Student: One glutamate on this target, a tetratricopeptide repeat protein from Alteromonadales, has arginine and asparagine side chains from a nanobody gathered around it. Here are the two chains.

Target: MNQPPHYEKVLDLALEIVNAEDKTLEWQAYNQLNLICKTHENSDLDHPFQWETLGDYTRDPEKALPIYFKALNLASLKGFTDYIASINLAISEQYKELSNFDKAWEYANLAQESAVKLSNLSLKQEISEMLIELSKST

Starting nanobody: QVQLQESGGGLVQAGGSLRLSCAASGSDFRAGFTTWYRQAPGKQREWVATMNSRGFTIYASSVEGRFTLSRDNAKNTVYLQMNSLKPEDTAVYYCNLQTSFGSYWGQGTQVTVSS

In silico complex, binder last:
Amino acid sequence: MNQPPHYEKVLDLALEIVNAEDKTLEWQAYNQLNLICKTHENSDLDHPFQWETLGDYTRDPEKALPIYFKALNLASLKGFTDYIASINLAISEQYKELSNFDKAWEYANLAQESAVKLSNLSLKQEISEMLIELSKST
Amino acid sequence: QVQLQESGGGLVQAGGSLRLSCAASGSDFRAGFTTWYRQAPGKQREWVATMNSRGFTIYASSVEGRFTLSRDNAKNTVYLQMNSLKPEDTAVYYCNLQTSFGSYWGQGTQVTVSS
């Protein structure tokens, strides 16, 4: 499994975003996370982990979706099936937030397809619960 | 108010296994990130493993392949399965939950690995 090259800094910045005392500090930590993603984009240090994390802390679903699609494309090129499953579920969550239930359903199913051979039962359970929830919204 | 309770620590021989538990009340583990940290005497607190709200997991390189983080939503409990334990794994292990409302910590559970 390829270890994300900046995992400690990315996690530290995520903690700073959550614990920020005001919006200025929150925005500064978010910008540093964005800078890690942009600085290493298309290099050997590019990785879906930092893009997915950036998406996770992007409050506006319409701004988060392009970030997740970048993470998804990179995970797909690298063959990282566990990231593909997690990111597709995150995309499904964003479309659900936007009340685009057809797209939410589509991406939840893509997450399930990617997760078939994974051993991460917690991720598989969350995907199944999303599919059940979306089936009730139709 | 959110409370976390760790359990499952103890004394084990090198090469052995332990499973740590972190049970939550007042908040759902699905509401944020769950992280295990550890701190040995005289050392800085070290990140061990993190699970996001979707159940995706990532591990520190020192424990990857030996430790497995999992979650039981029905029991609102997160587990850290620790296999192939080494004396350098000896530490107090802390569970942390980070949500949009704040960061919450357990009291810690001691893990001691004898050589």
């Amino acid at each position: 499994m390829n270890q994300p090259p900046h995992y400690e800094k990315v996690l530290d910045l995520a903690l700073e975003i959550v614990n920020a005392e005001d919006k200025t500090l929150e925005w500064q930590a978010y910008n540093q996370l964005n800078l890690i993603c942009k600085t290493h984009e298309n290099s050997d240090l590019d990785h879906p982990f930092q893009w997915e994390t950036l998406g996770d802390y992007t409050r506006d679903p319409e701004k988060a979706l392009p970030i997740y699609f970048k993470a998804l494309n990179l995970a797909s090129l690298k063959g990282f099936t566990d990231y593909i499953a997690s990111i597709n579920l995150a995309i499904s969550e964003q479309y659900k937030e936007l009340s685009n239930f057809d797209k939410a359903w589509e991406y939840a199913n893509l997450a399930q397809e990617s997760a078939v051979k994974l051993s991460n039962l917690s991720l598989k359970q969350e995907i199944s619960e999303m599919l059940i929830e979306l089936s009730k919204s139709t | 108010q959110v409370q976390l309770q760790e359990s499952g620590g103890g004394l084990v021989q090198a090469g052995g296994s332990l499973r740590l538990s972190c049970a939550a009340s007042g908040s759902d583990f699905r509401a944020g990130f769950t992280t295990w940290y550890r701190q040995a005497p005289g050392k800085q607190r070290e990140w061990v493993a993190t699970m996001n709200s979707r159940g995706f997991t990532i591990y520190a390189s020192s424990v990857e392949g030996r430790f497995t983080l999992s979650r039981d939503n029905a029991k609102n409990t997160v587990y850290l399965q620790m296999n192939s334990l080494k004396p350098e794994d000896t530490a107090v292990y802390y569970c942390n939950l980070q949500t949009s409302f704040g960061s919450y910590w357990g009291q810690g559970t001691q893990v001691t690995v004898s050589s």

How does that glutamate fit into the interface?

Tutor: Nothing here is measured in a lab: both structures and outcomes are computed. Numbering runs sequentially along each chain, not by an antibody scheme. Your glutamate is target E126, which forms salt bridges with binder R30 and R71 and a hydrogen bond with binder N73. Elsewhere on this mostly helical site, R54 in the binder's CDR2 loop pairs with target E52, D56 and E93, and framework W47 rests on target Y7 and L11. We compare each mutant with the reference, the best design so far.

Student: Sort binder mutation F56N into one of three bins: stronger binder, weaker binder, or no change.

Tutor: A much weaker binder, by prediction. In the reference, F56 of CDR2 lies against target D82, Y83 and S86. With asparagine, the nanobody has no reliable placement, which suggests that a small polar amide cannot replace the ring's nonpolar surface.

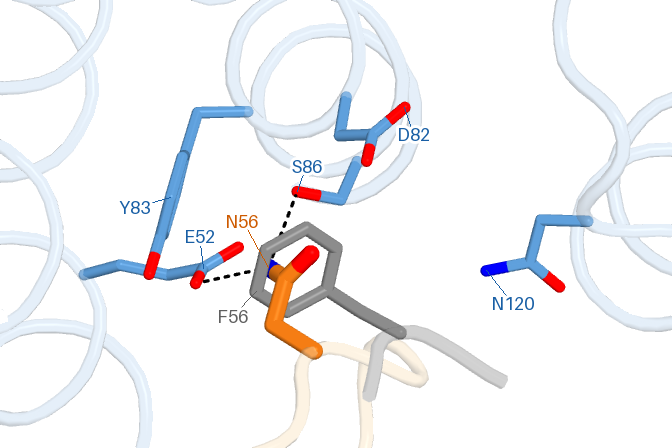
Binder F56N beside target D82, Y83 and S86, with the old side chain gray, the new one orange and target residues blue. Each close-up shows one of several predicted models, with close polar atoms joined by dashes; a bond that most other predictions lack is treated as absent in the text.

Student: If you tried F56Q, what would you anticipate for binding?

Tutor: A steep predicted decline. Glutamine reaches farther than asparagine, yet no trustworthy complex emerges. Extra length apparently does not make an amide suit the patch around target Y83.

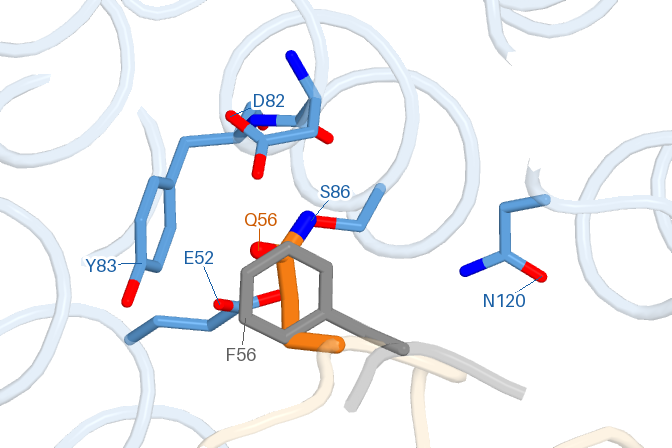
Binder F56Q with target D82, Y83 and S86.

Student: Up, down, or flat: how does R30G affect binding?

Tutor: Far down, as modelled. R30 in CDR1 forms salt bridges with target E126 and E129. Glycine has no side chain to offer them, and the pose becomes uncertain. The lost charge pairing is a likely cause, though a looser loop could contribute.

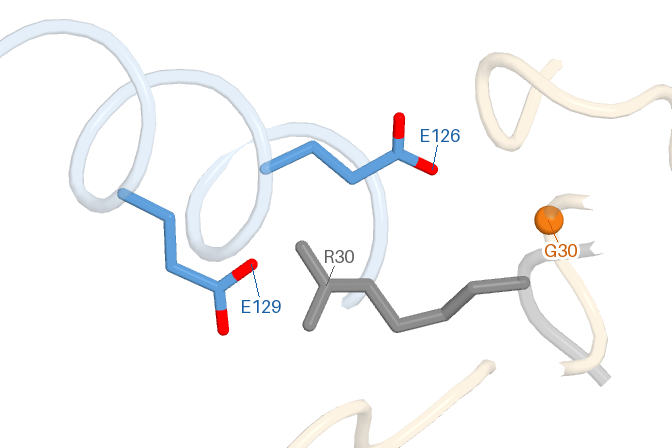
Binder R30G with target E126 and E129.

Student: Does Y59W reduce binding?

Tutor: Yes, it is predicted to. Y59 in CDR2 only grazes target Q3, and the tryptophan mutant cannot be placed with confidence. So faint a contact does not explain the loss.

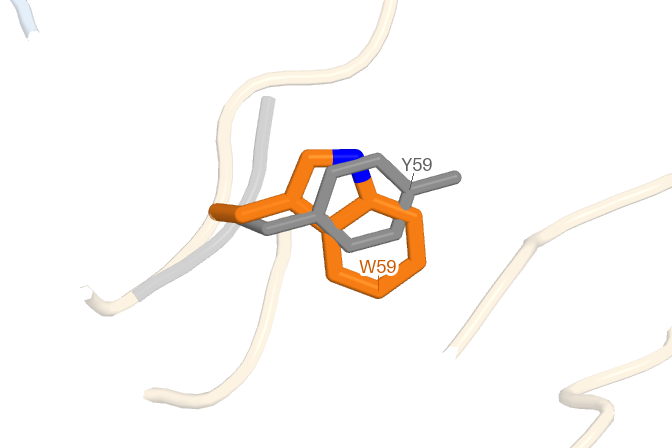
Binder Y59W laid onto the reference pose, with no target residue near enough to draw.

Student: Is R30Y with R54L and F56R a gain-of-affinity combination?

Tutor: No, computed affinity falls sharply, and no dependable pose remains. Binder R30 and R54 both lose the charge that pairs them with target acids, and leucine cannot reproduce R54's hydrogen bonding to target S86. Meanwhile, a charge replaces the ring lying on target Y83. Any of these could hurt, and their shares cannot be separated.

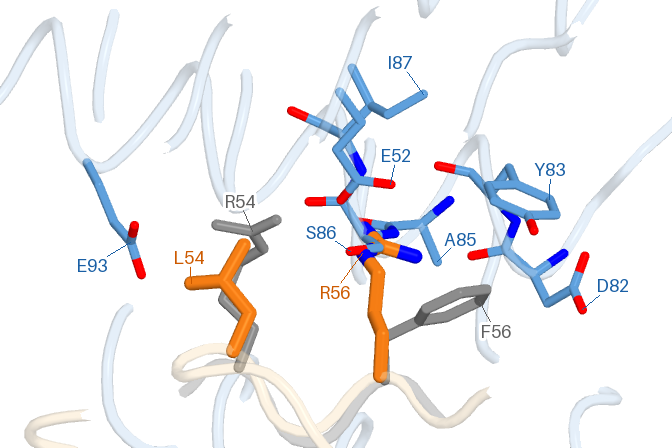
Binder R54L and F56R laid onto the reference pose, near target E52, Y83, S86 and E93.

Student: Does S103R leave binding intact?

Tutor: No, it badly impairs predicted binding. S103 in CDR3 just brushes target N19, and with arginine the binding mode is unresolved. Perhaps a long charged side chain has no room there, but the contacts do not settle it.

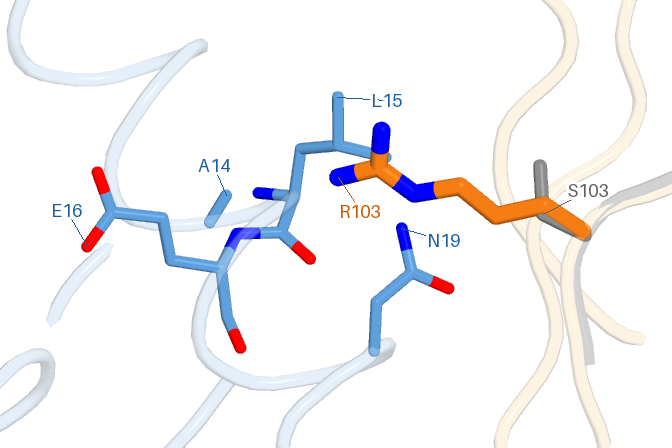
Binder S103R laid onto the reference pose, near target L15, E16 and N19.

Student: Which bin takes S53R, F56P and I58V together: stronger, weaker, or no change?

Tutor: Weaker, by a wide computed margin. All are in CDR2, where S53 skims target E126, F56 covers the Y83 patch, and I58 leans on target P4 and F49. The mutant finds no convincing pose. Proline removes the ring and constrains the backbone, valine shortens a nonpolar contact, and arginine adds bulk, so no single mutation can be blamed.

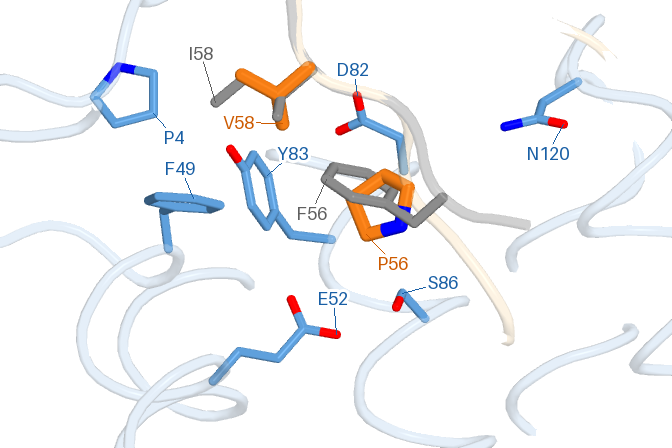
Binder F56P and I58V laid onto the reference pose, near target P4, F49 and Y83.

Student: What would you anticipate from F33Q?

Tutor: An improvement in predicted binding, so this mutant becomes the reference. F33 in CDR1 sits against target Y57, whereas glutamine only lightly meets Y57 and L11. Less contact does not explain a gain, but the ring is evidently dispensable here.

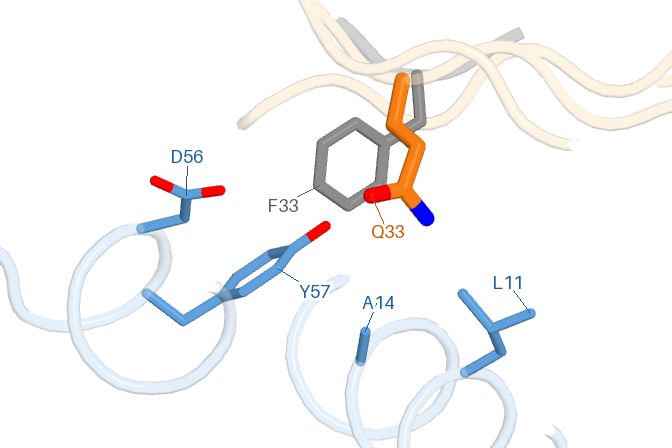
Binder F33Q with target L11, A14, D56 and Y57.

Student: With Q33 in place, does F56N send binding up, down, or leave it flat?

Tutor: Down, and the predicted drop is again large. The ring's packing against target D82, Y83 and S86 gives way to an uncertain pose. Asparagine fares poorly with either residue at binder position 33.

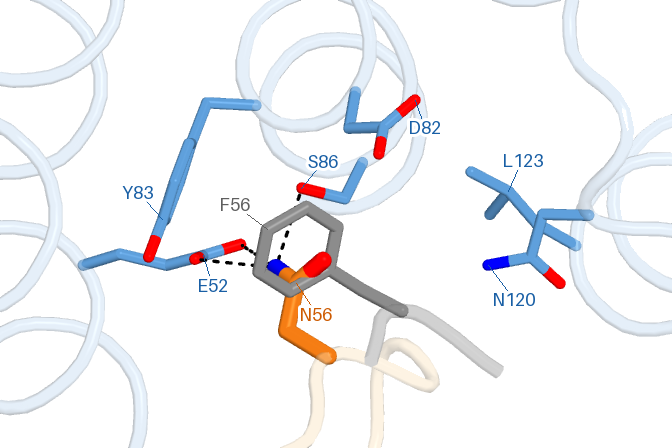
Binder F56N with target D82, Y83, S86 and L123.

Student: Does F56L reduce binding?

Tutor: No, it greatly increases predicted binding, and L56 joins Q33 in the reference. Leucine keeps the contacts with target D82, Y83 and S86, while binder N52 gains hydrogen bonds to target E52 and S86. One reading is that leucine supplies the nonpolar surface the amides lack, while being compact enough to let the neighbouring part of CDR2 settle in.

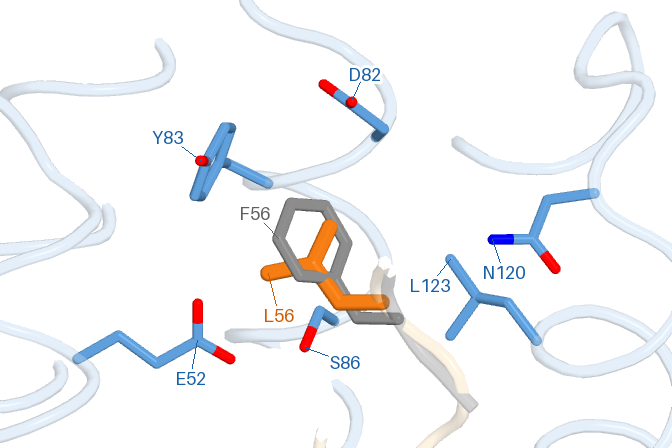
Binder F56L with target E52, D82, Y83 and S86.

Student: Do R30F, G55Y and I58T together gain affinity?

Tutor: No, expected affinity drops heavily, with no credible pose. Phenylalanine cannot make R30's salt bridges to target E126 and E129. Binder G55, whose backbone hydrogen-bonds to target N120, acquires a bulky ring, and threonine puts a hydroxyl where I58 meets target F49. Each is a plausible cause, but none is isolated.

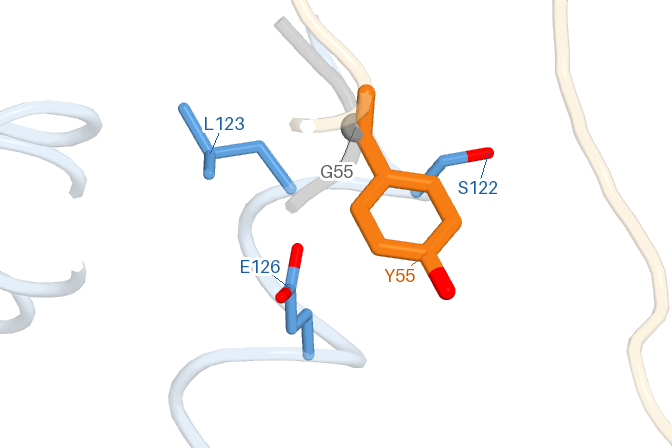
Binder G55Y with target S122, L123 and E126.

Student: Does L56I leave binding intact?

Tutor: No, modelled binding suffers greatly. Isoleucine still contacts target D82, Y83 and S86, but its neighbours shift. Binder N52 loses its hydrogen bond to target S86, binder M51 leaves target S122, and binder R54 trades packing against E93 for packing against E52 and S86. A new contact between binder I58 and target L11 does not compensate. Isoleucine branches closer to the backbone than leucine, which may change how the loop sits.

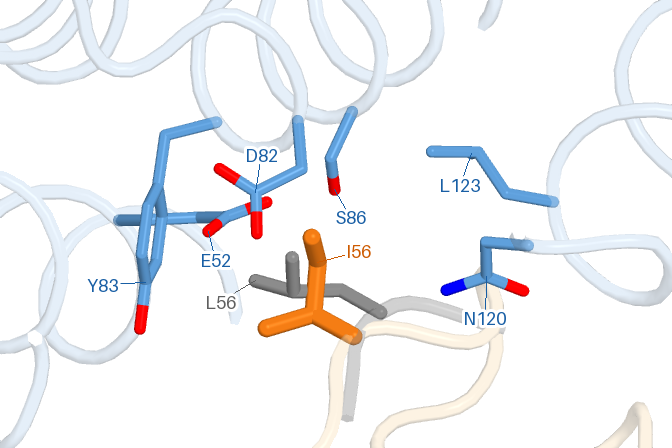
Binder L56I with target E52, D82, Y83 and S86.

Student: Sort the combination of Q98V, S100L and F101G: stronger, weaker, or no change?

Tutor: Stronger in the prediction, and all three CDR3 mutations enter the reference. Q98 rests on target L15 and hydrogen-bonds to target Y57; valine gives up that bond but lies against both L15 and V18. S100 has no lasting target contact, whereas leucine reaches Y57. Position 101 makes no steady contact before or after. Nonpolar side chains plausibly suit this greasy patch, but the credit belongs to the set.

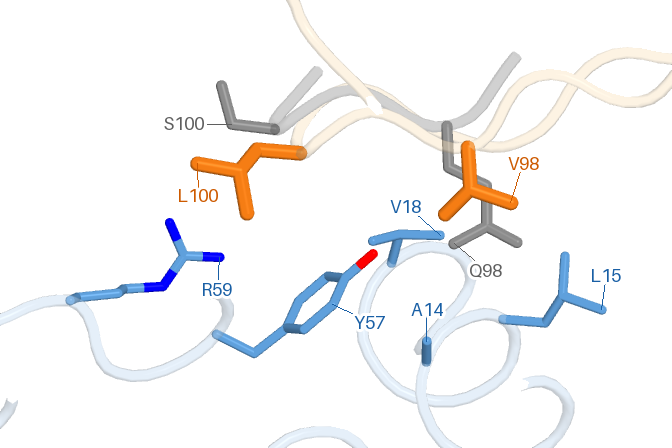
Binder Q98V and S100L with target L15, V18 and Y57.

Student: What would you anticipate from Q33A, T57I and V98A together?

Tutor: Essentially no change in computed binding, so the reference stays. Q33 skims target L11, A14 and Y57, while alanine skims only Y57. Binder position 57 grazes target N120 either way. A98 keeps only faint contact with target L15, V18 and Y57. Elsewhere, binder L100 gains packing and a backbone hydrogen bond with target R59, while binder R71 loses its backbone hydrogen bond to target S122. The gains and losses may cancel.

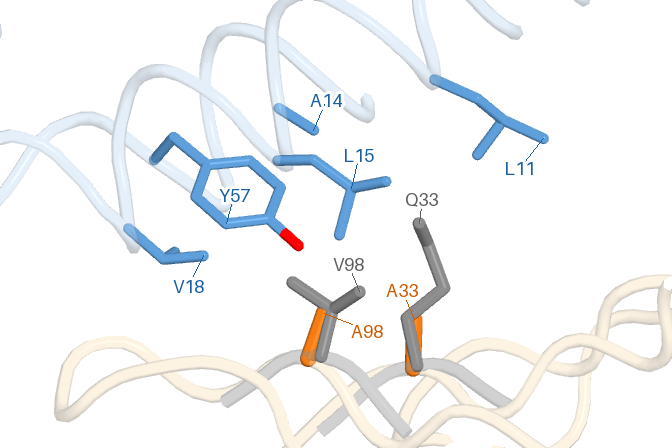
Binder V98A and Q33A with target L11, L15, V18 and Y57.

Student: Up, down, or flat for L56V?

Tutor: Down, according to the prediction. Leucine spans target D82, Y83 and S86, but valine holds only Y83. Binder M51 also loses its packing with target S122, and binder V98 with target L15. Valine seems too short, and it shares isoleucine's early branch, although its penalty is smaller.

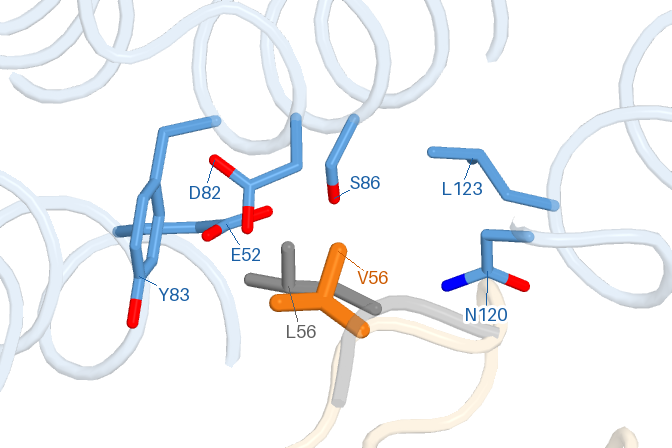
Binder L56V with target D82, Y83 and S86.

Student: Which design comes out best overall?

Tutor: The one carrying F33Q, F56L, Q98V, S100L and F101G. It is predicted to bind far better than the starting nanobody, with a confidently modelled interface.

Final nanobody: QVQLQESGGGLVQAGGSLRLSCAASGSDFRAGQTTWYRQAPGKQREWVATMNSRGLTIYASSVEGRFTLSRDNAKNTVYLQMNSLKPEDTAVYYCNLVTLGGSYWGQGTQVTVSS

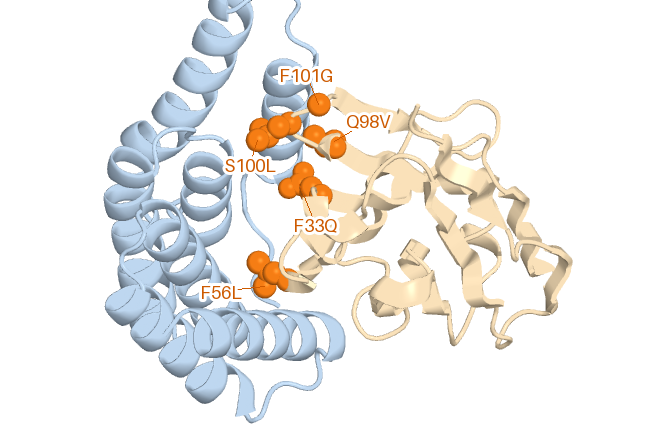
The whole final complex, with the target pale blue, the binder pale orange and side chains that differ from the start as orange spheres.

Student: So what does this target want from a binder?

Tutor: The predictions favor positive charge facing its acids: binder R30 against E126 and E129, and binder R54 against E52, D56 and E93. Every mutant lacking R30 does much worse, while R54 is replaced only alongside other mutations. Binder W47, R71 and N73 also carry contacts, though no mutant tests them.

In CDR2, the predictions favor leucine at 56 against the target's Y83 patch, with binder N52 hydrogen-bonding nearby and G55 and I58 retained. In CDR3, they favor V98, L100 and G101 as a group, bringing nonpolar surface to target L15, V18 and Y57. At binder position 33, glutamine does better than phenylalanine.

They argue against tryptophan at 59, arginine at 103, and amides or early-branching side chains at 56. At that position, being nonpolar is not enough: the side chain's shape appears to matter too.